The target was a glucanase from Gammaproteobacteria, with the sequence: MFRQPVPGLAWEQFKKDYISQEGRVIDPSDARKITTSEGQSYGMFFALAANDRAAFDNLLDWTQNNLAQGSLKENLPAWLWGKKENSKWEVLDSNSASDGDVWMAWSLLEAGRLWKEQRYTDIGSALLKRIAREEVVTVPGLGSMLLPGKVGFAEDNSWRFNPSYLPPTLAQY

The starting minibinder had the sequence: NLSDAEVRKKMRKAMDAYNKEMDAIEKKFEKEDPNDEEARKKREKAERKAGAKIMKAFAPLLKKFQ

Backbone model:
């Protein structure tokens, strides 16, 4: 069962303060006005909790087009997007953020179940399988572990596990 | 071994446990001043711990998709 819905007034204020008309969650405190895959995943989670399918689709479409080269079925989303020094807006770091990926996949699977929409289920299932292939490893003595991202975390036997989830500032809404 | 449906069912069970833990954290800190830095840090630590626990529970379930 999905957690109880975000109160409607808090969700409407969150949309107003942080979600652009194009469907990206903007961190206004960073000079580059960044958007992260984790921010997108939280926005989708909140939209689902608020039963706001229009906002959910807006966030999903932006994420696919700008972080996943058009398809979350085919690609893990890049974790960092924003304004470069030359005023271009683009992916700033193409690595993945695994906890954001998992939250996004879960939100898609739940949207597919709750709204009875196979398109969301298909995307969420494909994303889960890619997370499993690219971001889960078996660590001797510890079992299956989720890497922080797909690049640079398994090569030296020092597993860097950042336990990430909803940031406290987003959870206050 | 497990079907996609069985993996998703186990993930939902883990998510229910996570939501109960997050509710307990919210109740524990509901009367704290949001600007109290020590209370804020304690809440963040508890929330981070709950997040790590569910990601640890998810990892072996996700491996079964491989």
């Amino acid at each position: 069962m999905f957690r109880q819905p975000v109160p409607g007034l808090a969700w409407e204020q969150f949309k107003k303060d942080y979600i652009s008309q194009e469907g990206r969650v903007i961190d206004p405190s960073d000079a580059r006005k960044i958007t992260t895959s984790e921010g997108q995943s939280y926005g989708m989670f909140f939209a689902l909790a608020a039963n706001d399918r229009a906002a959910f689709d807006n966030l999903l479409d932006w994420t696919q087009n700008n972080l996943a080269q058009g398809s979350l079925k085919e690609n893990l989303p890049a974790w960092l997007w924003g304004k470069k020094e030359n005023s271009k807006w683009e992916v700033l770091d193409s690595n993945s953020a695994s906890d954001g990926d998992v939250w996004m996949a879960w939100s898609l699977l739940e949207a597919g179940r709750l709204w009875k929409e196979q398109r969301y289920t298909d995307i969420g299932s494909a994303l889960l399988k890619r997370i499993a292939r690219e971001e889960v490893v078996t660590v001797p003595g510890l079992g299956s572990m989720l890497l922080p991202g797909k690049v640079g975390f398994a090569e030296d036997n020092s597993w860097r596990f950042n336990p990430s989830y909803l940031p406290p500032t987003l959870a206050q809404y | 071994n497990l079907s996609d449906a069985e993996v998703r069912k186990k993930m939902r069970k883990a998510m229910d446990a996570y939501n109960k833990e997050m509710d307990a954290i919210e109740k524990k800190f509901e009367k704290e001043d949001p600007n109290d830095e020590e209370a804020r840090k304690k809440r963040e630590k508890a929330e981070r711990k709950a997040g790590a626990k569910i990601m640890k529970a998810f990892a072996p379930l996700l491996k079964k998709f491989q």

All structures and binding effects described here were computed with a model, not measured.

## Trial 1: R48K

The replacement R48K, in the binder's second helix, left computed binding essentially unchanged. The arginine had rested against target Y165, whereas lysine only grazed target P163, and a salt bridge between binder E26 and target R3 disappeared. Neither lost contact seemed essential. The starting design remained the current lead.

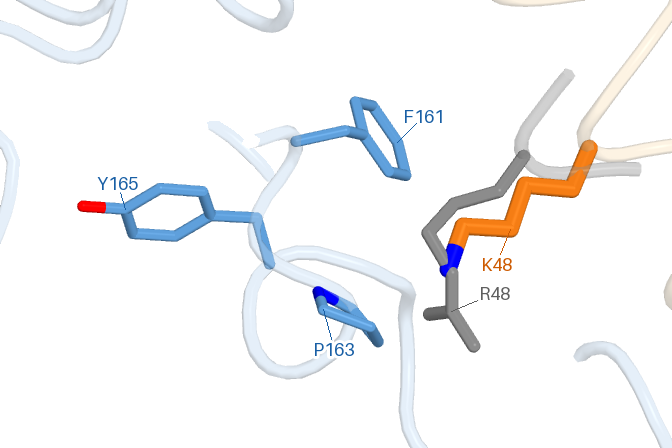
R48K near target F161, P163 and Y165, with the old side chain in gray, the new one in orange and target residues in blue. The close-ups each come from a single predicted structure, whose polar contacts are dashed; a bond that most other predictions lack is treated as absent in the text.

## Trial 2: N19D

With N19D, in the first helix, predicted binding was weaker, and the replacement was dropped. The asparagine had only brushed target M1 and R3, and the variant could not be placed reliably, so the contacts did not explain the loss.

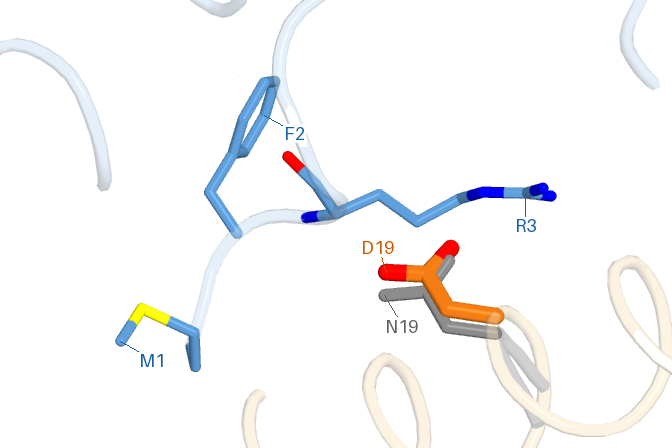
N19D laid onto the earlier design's pose, beside target M1, F2 and R3.

## Trial 3: G51W and A59R

The second-helix pair G51W and A59R was disfavored by the calculation and discarded. Binder G51 had lightly touched target Y165, while A59 nestled against target S144, M145 and L146. No dependable pose emerged for the variant. Both replacements added much bulk, so crowding at either site was plausible.

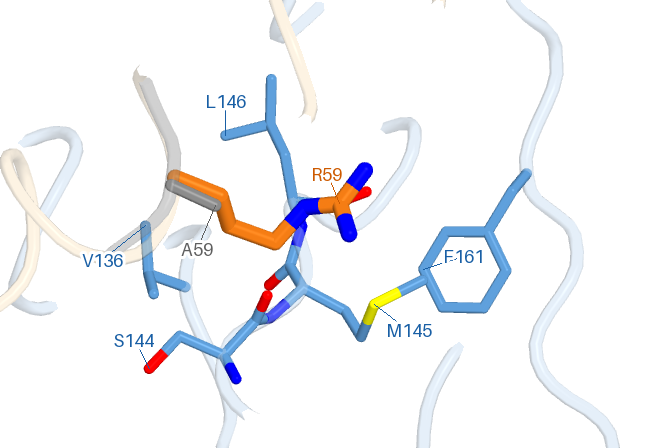
A59R laid onto the earlier design's pose, near target S144, M145 and L146.

## Trial 4: F58W

F58W, in the second helix, was predicted to stabilize the complex and gave a new current lead. Phenylalanine had contacted target V102; tryptophan also reached W103 and W106, and binder M15 gained contact with target F45. The larger ring probably covered this hydrophobic, aromatic surface more fully.

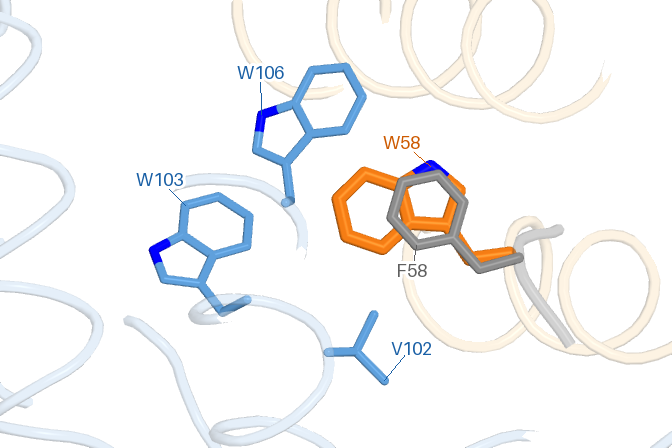
F58W beside target V102, W103 and W106.

## Trial 5: M55Y and K63H

Combining M55Y and K63H in the second helix sent computed binding down, so neither was kept. Tyrosine retained methionine's contacts with target D99 and L146 but traded V102 and W103 for L166. Histidine only skimmed target V136, where lysine had packed, and the binder shifted. Losing the grip on V102 and W103 may have mattered, though the two effects could not be separated.

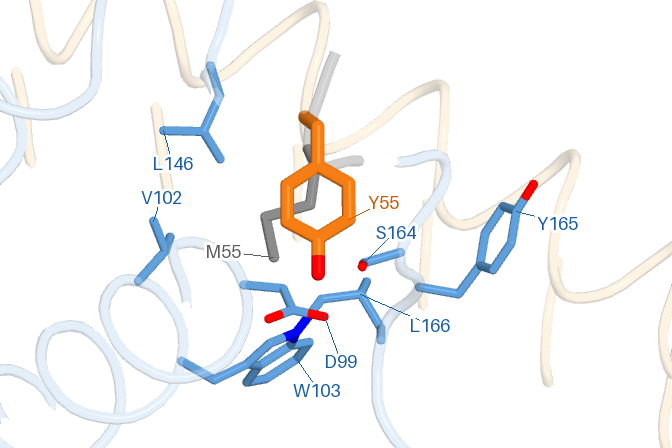
M55Y among target D99, V102, W103, L146 and L166.

## Trial 6: E44D and R48W

E44D and R48W, both in the second helix, were predicted to be tolerated without benefit, and the current lead stood. In a shifted pose, the shorter aspartate lost glutamate's contact with target P168, while binder position 48 moved from target S164 to P163. As in trial 1, this stretch appeared to contribute little.

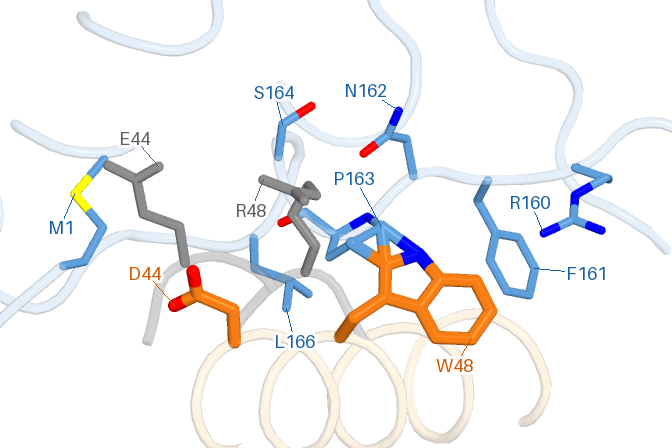
R48W and E44D near target F161, P163, S164 and L166.

## Trial 7: M11I

The first-helix replacement M11I was predicted to be severely damaging and was rejected. Methionine had lain against target W106 and L128; with isoleucine, the binder's placement became uncertain. Both are hydrophobic, but isoleucine is shorter and branches beside the backbone, so it may have lacked the reach and flexibility to fit.

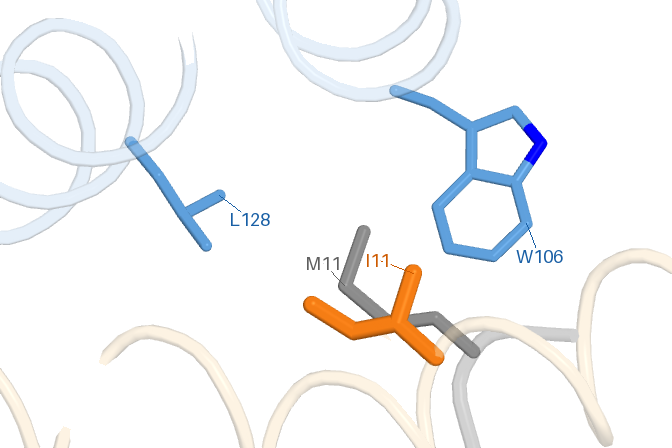
M11I with target W106 and L128.

## Trial 8: F65Y

Computed binding went up with F65Y, at the end of the second helix, and it joined the current lead. Either ring lay against target L128 and K129. The binder shifted, however: its Q66 gained hydrogen bonds to the backbone of target A132 and V136, while its K63 left V136. The added hydroxyl may therefore have helped indirectly.

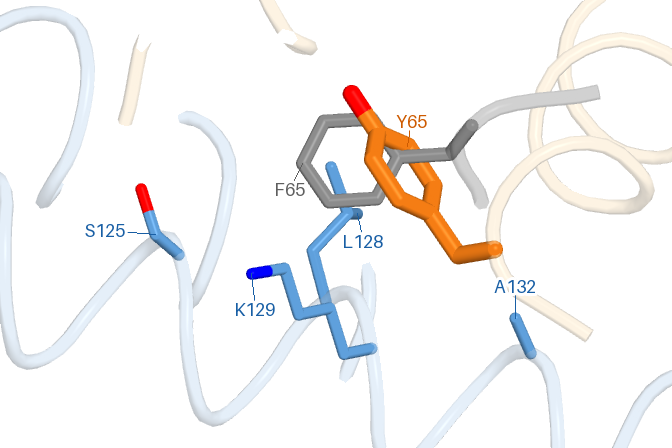
F65Y beside target S125, L128, K129 and A132.

## Trial 9: M15F and D23N

Together, M15F and D23N in the first helix made predicted binding stronger, and both were carried forward. Phenylalanine kept methionine's target partners F45, W103 and W106, aromatic neighbors that plausibly suited another ring. Asparagine gave up aspartate's salt bridge with target R3 and met target P168. As the pose adjusted, binder I54 reached target W103 and binder R12 left target R113. Neither replacement could be credited alone.

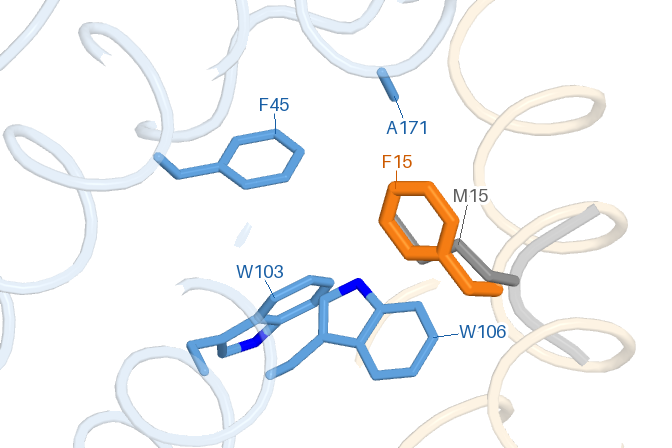
M15F among target F45, W103, W106 and A171.

## Trial 10: I54M

I54M, in the second helix, made no appreciable difference to predicted binding and was not adopted. Despite some movement of the binder, methionine leaned on target W103 as isoleucine had. Unlike position 11, this site apparently accepted either shape.

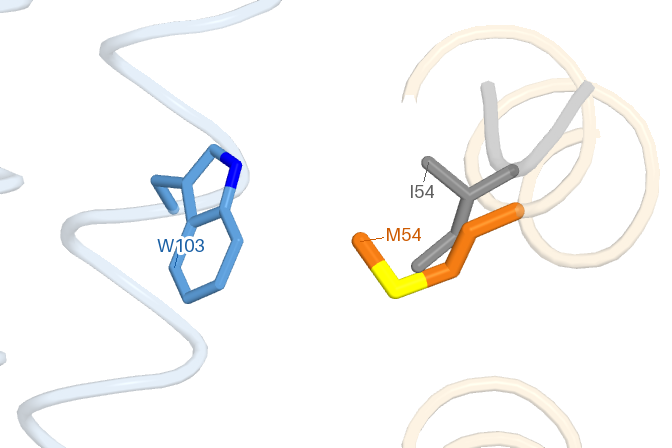
I54M next to target W103.

## Trial 11: N23D and W58F

Restoring a starting residue in each helix, through N23D and W58F, was predicted to destabilize the complex greatly, so the current lead was retained. In the altered pose, aspartate lost asparagine's contact with target P168 and found no stable partner. Phenylalanine held target V102 but not W103 or W106. Trial 4 suggested that the smaller ring was costly, although N23D may have contributed.

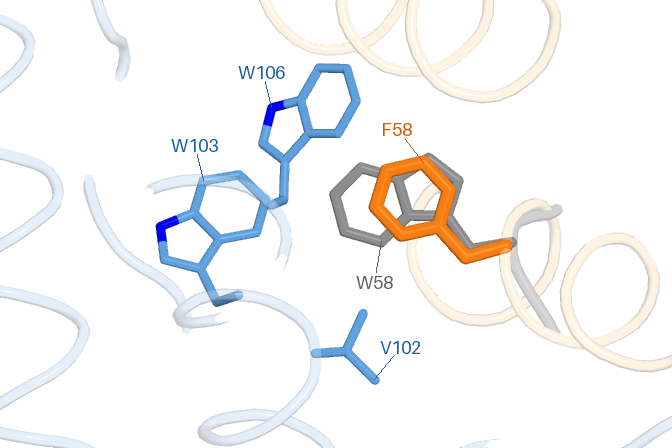
W58F beside target V102, W103 and W106.

## Trial 12: K63Y

K63Y, late in the second helix, was predicted to be advantageous and entered the current lead. Lysine had only grazed target T138 and S144, whereas tyrosine settled against both and V136. Its broad ring probably covered these strand residues better than a flexible, charged chain. The accompanying shift returned binder R12 to target R113 but cost binder Q66 its hydrogen bond to V136.

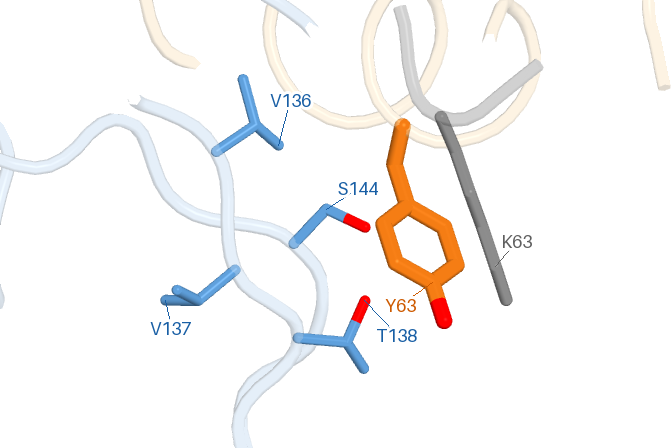
K63Y with target V136, V137, T138 and S144.

## Trial 13: F15L and I54F

When F15L in the first helix was paired with I54F in the second, computed binding fell sharply, and both were discarded. Binder F15 had contacted target F45, W103 and W106, and I54 had also touched W103. Leucine may have underfilled its site, or the new phenylalanine crowded W103, but without a trustworthy pose the cause stayed unresolved.

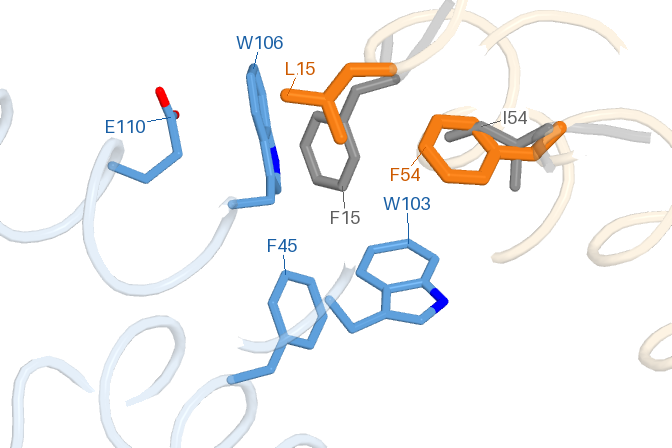
F15L and I54F laid onto the earlier design's pose, near target F45, W103, W106 and E110.

## Trial 14: E30A

The calculation was indifferent to E30A, in the first helix, and the current lead kept its glutamate. Neither side chain made lasting contact with the target, which probably explained why removing the charge mattered so little.

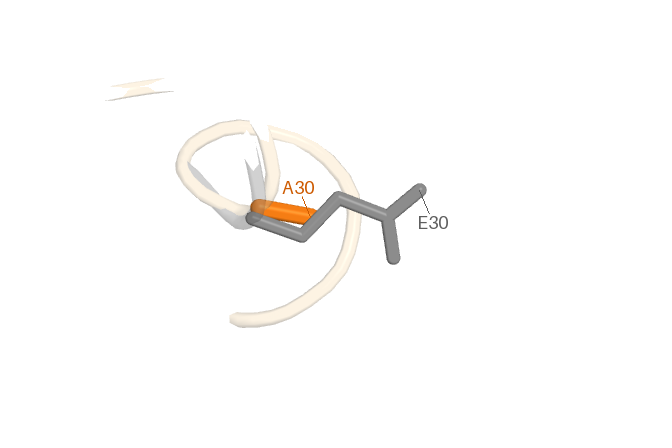
E30A with the old binder laid onto the new pose and no target residue close enough to draw.

## Trial 15: P60A

P60A, in the second helix, was predicted to be tolerated but offered no gain and was left out. Proline had pressed against target S144, which alanine scarcely reached in the shifted pose. Alanine generally suits helices better, but neither that nor the looser contact showed in the outcome.

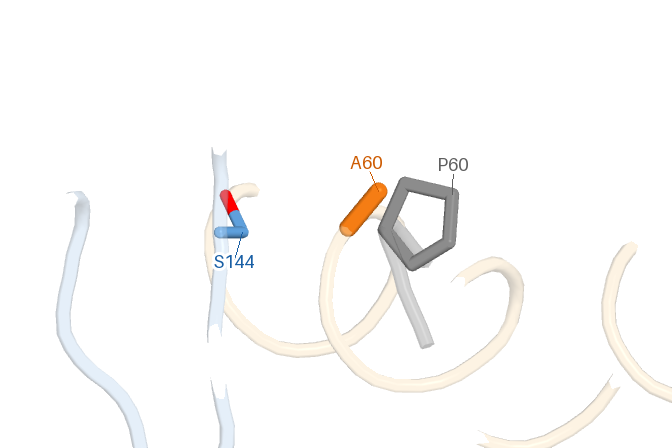
P60A next to target S144.

## Trial 16: F15K

F15K, in the first helix, weakened predicted binding and was rejected. Lysine still lay along target W103 and W106 and added hydrogen bonds to the backbone of target A171 and Y173, but it lost target F45. Those bonds apparently did not compensate for removing a ring and bringing charge into a hydrophobic patch.

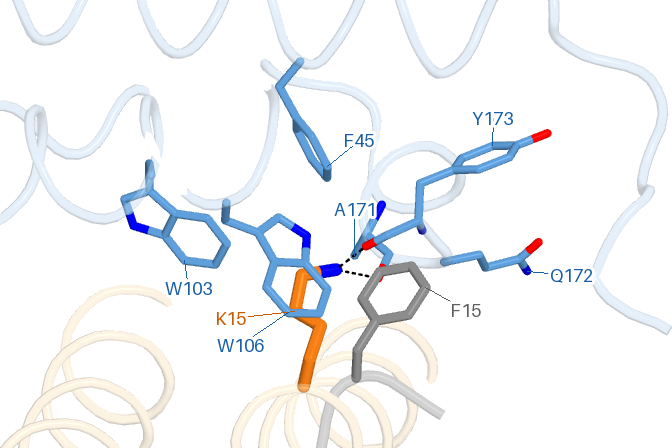
F15K among target F45, W103, W106, A171 and Y173.

## What the predictions favored

The best design carried M15F, D23N, F58W, K63Y and F65Y, and its predicted binding was far stronger than the starting design's. Its sequence was: NLSDAEVRKKMRKAFDAYNKEMNAIEKKFEKEDPNDEEARKKREKAERKAGAKIMKAWAPLLYKYQ

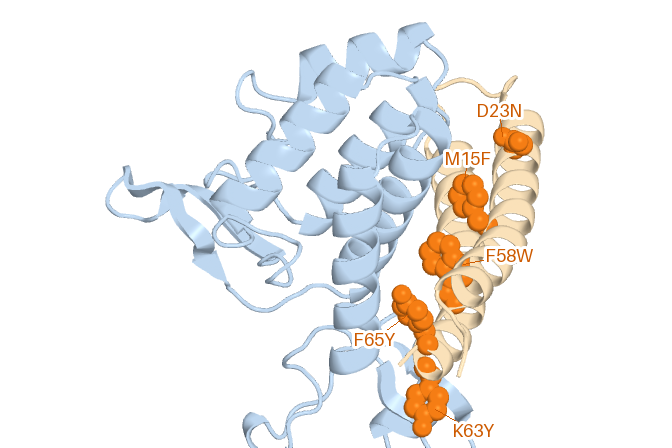
The final complex, with the target in pale blue, the binder in pale orange and side chains that differ from the start as orange spheres.

The predictions chiefly favored well-fitted hydrophobic coverage of target F45, V102, W103, W106 and L128. On the binder, that meant tryptophan at 58, flexible methionine at 11 and a nonpolar residue such as phenylalanine at 15, supported by methionine at 55 and isoleucine or methionine at 54. Tyrosine was favored at 63, against target V136, T138 and S144, and at 65, against target L128 and K129. Salt bridges from binder D4 and R12 to target K129 and E110, respectively, were present but untested.

The replacements tried at binder positions 30, 44, 48 and 60 offered little. The calculations argued against branched isoleucine at 11, lysine at 15, aspartate at 19 and a smaller ring at 58. Less certainly, because they were tested in pairs, they disfavored bulk at 51 and 59, M55Y with K63H, and F15L with I54F.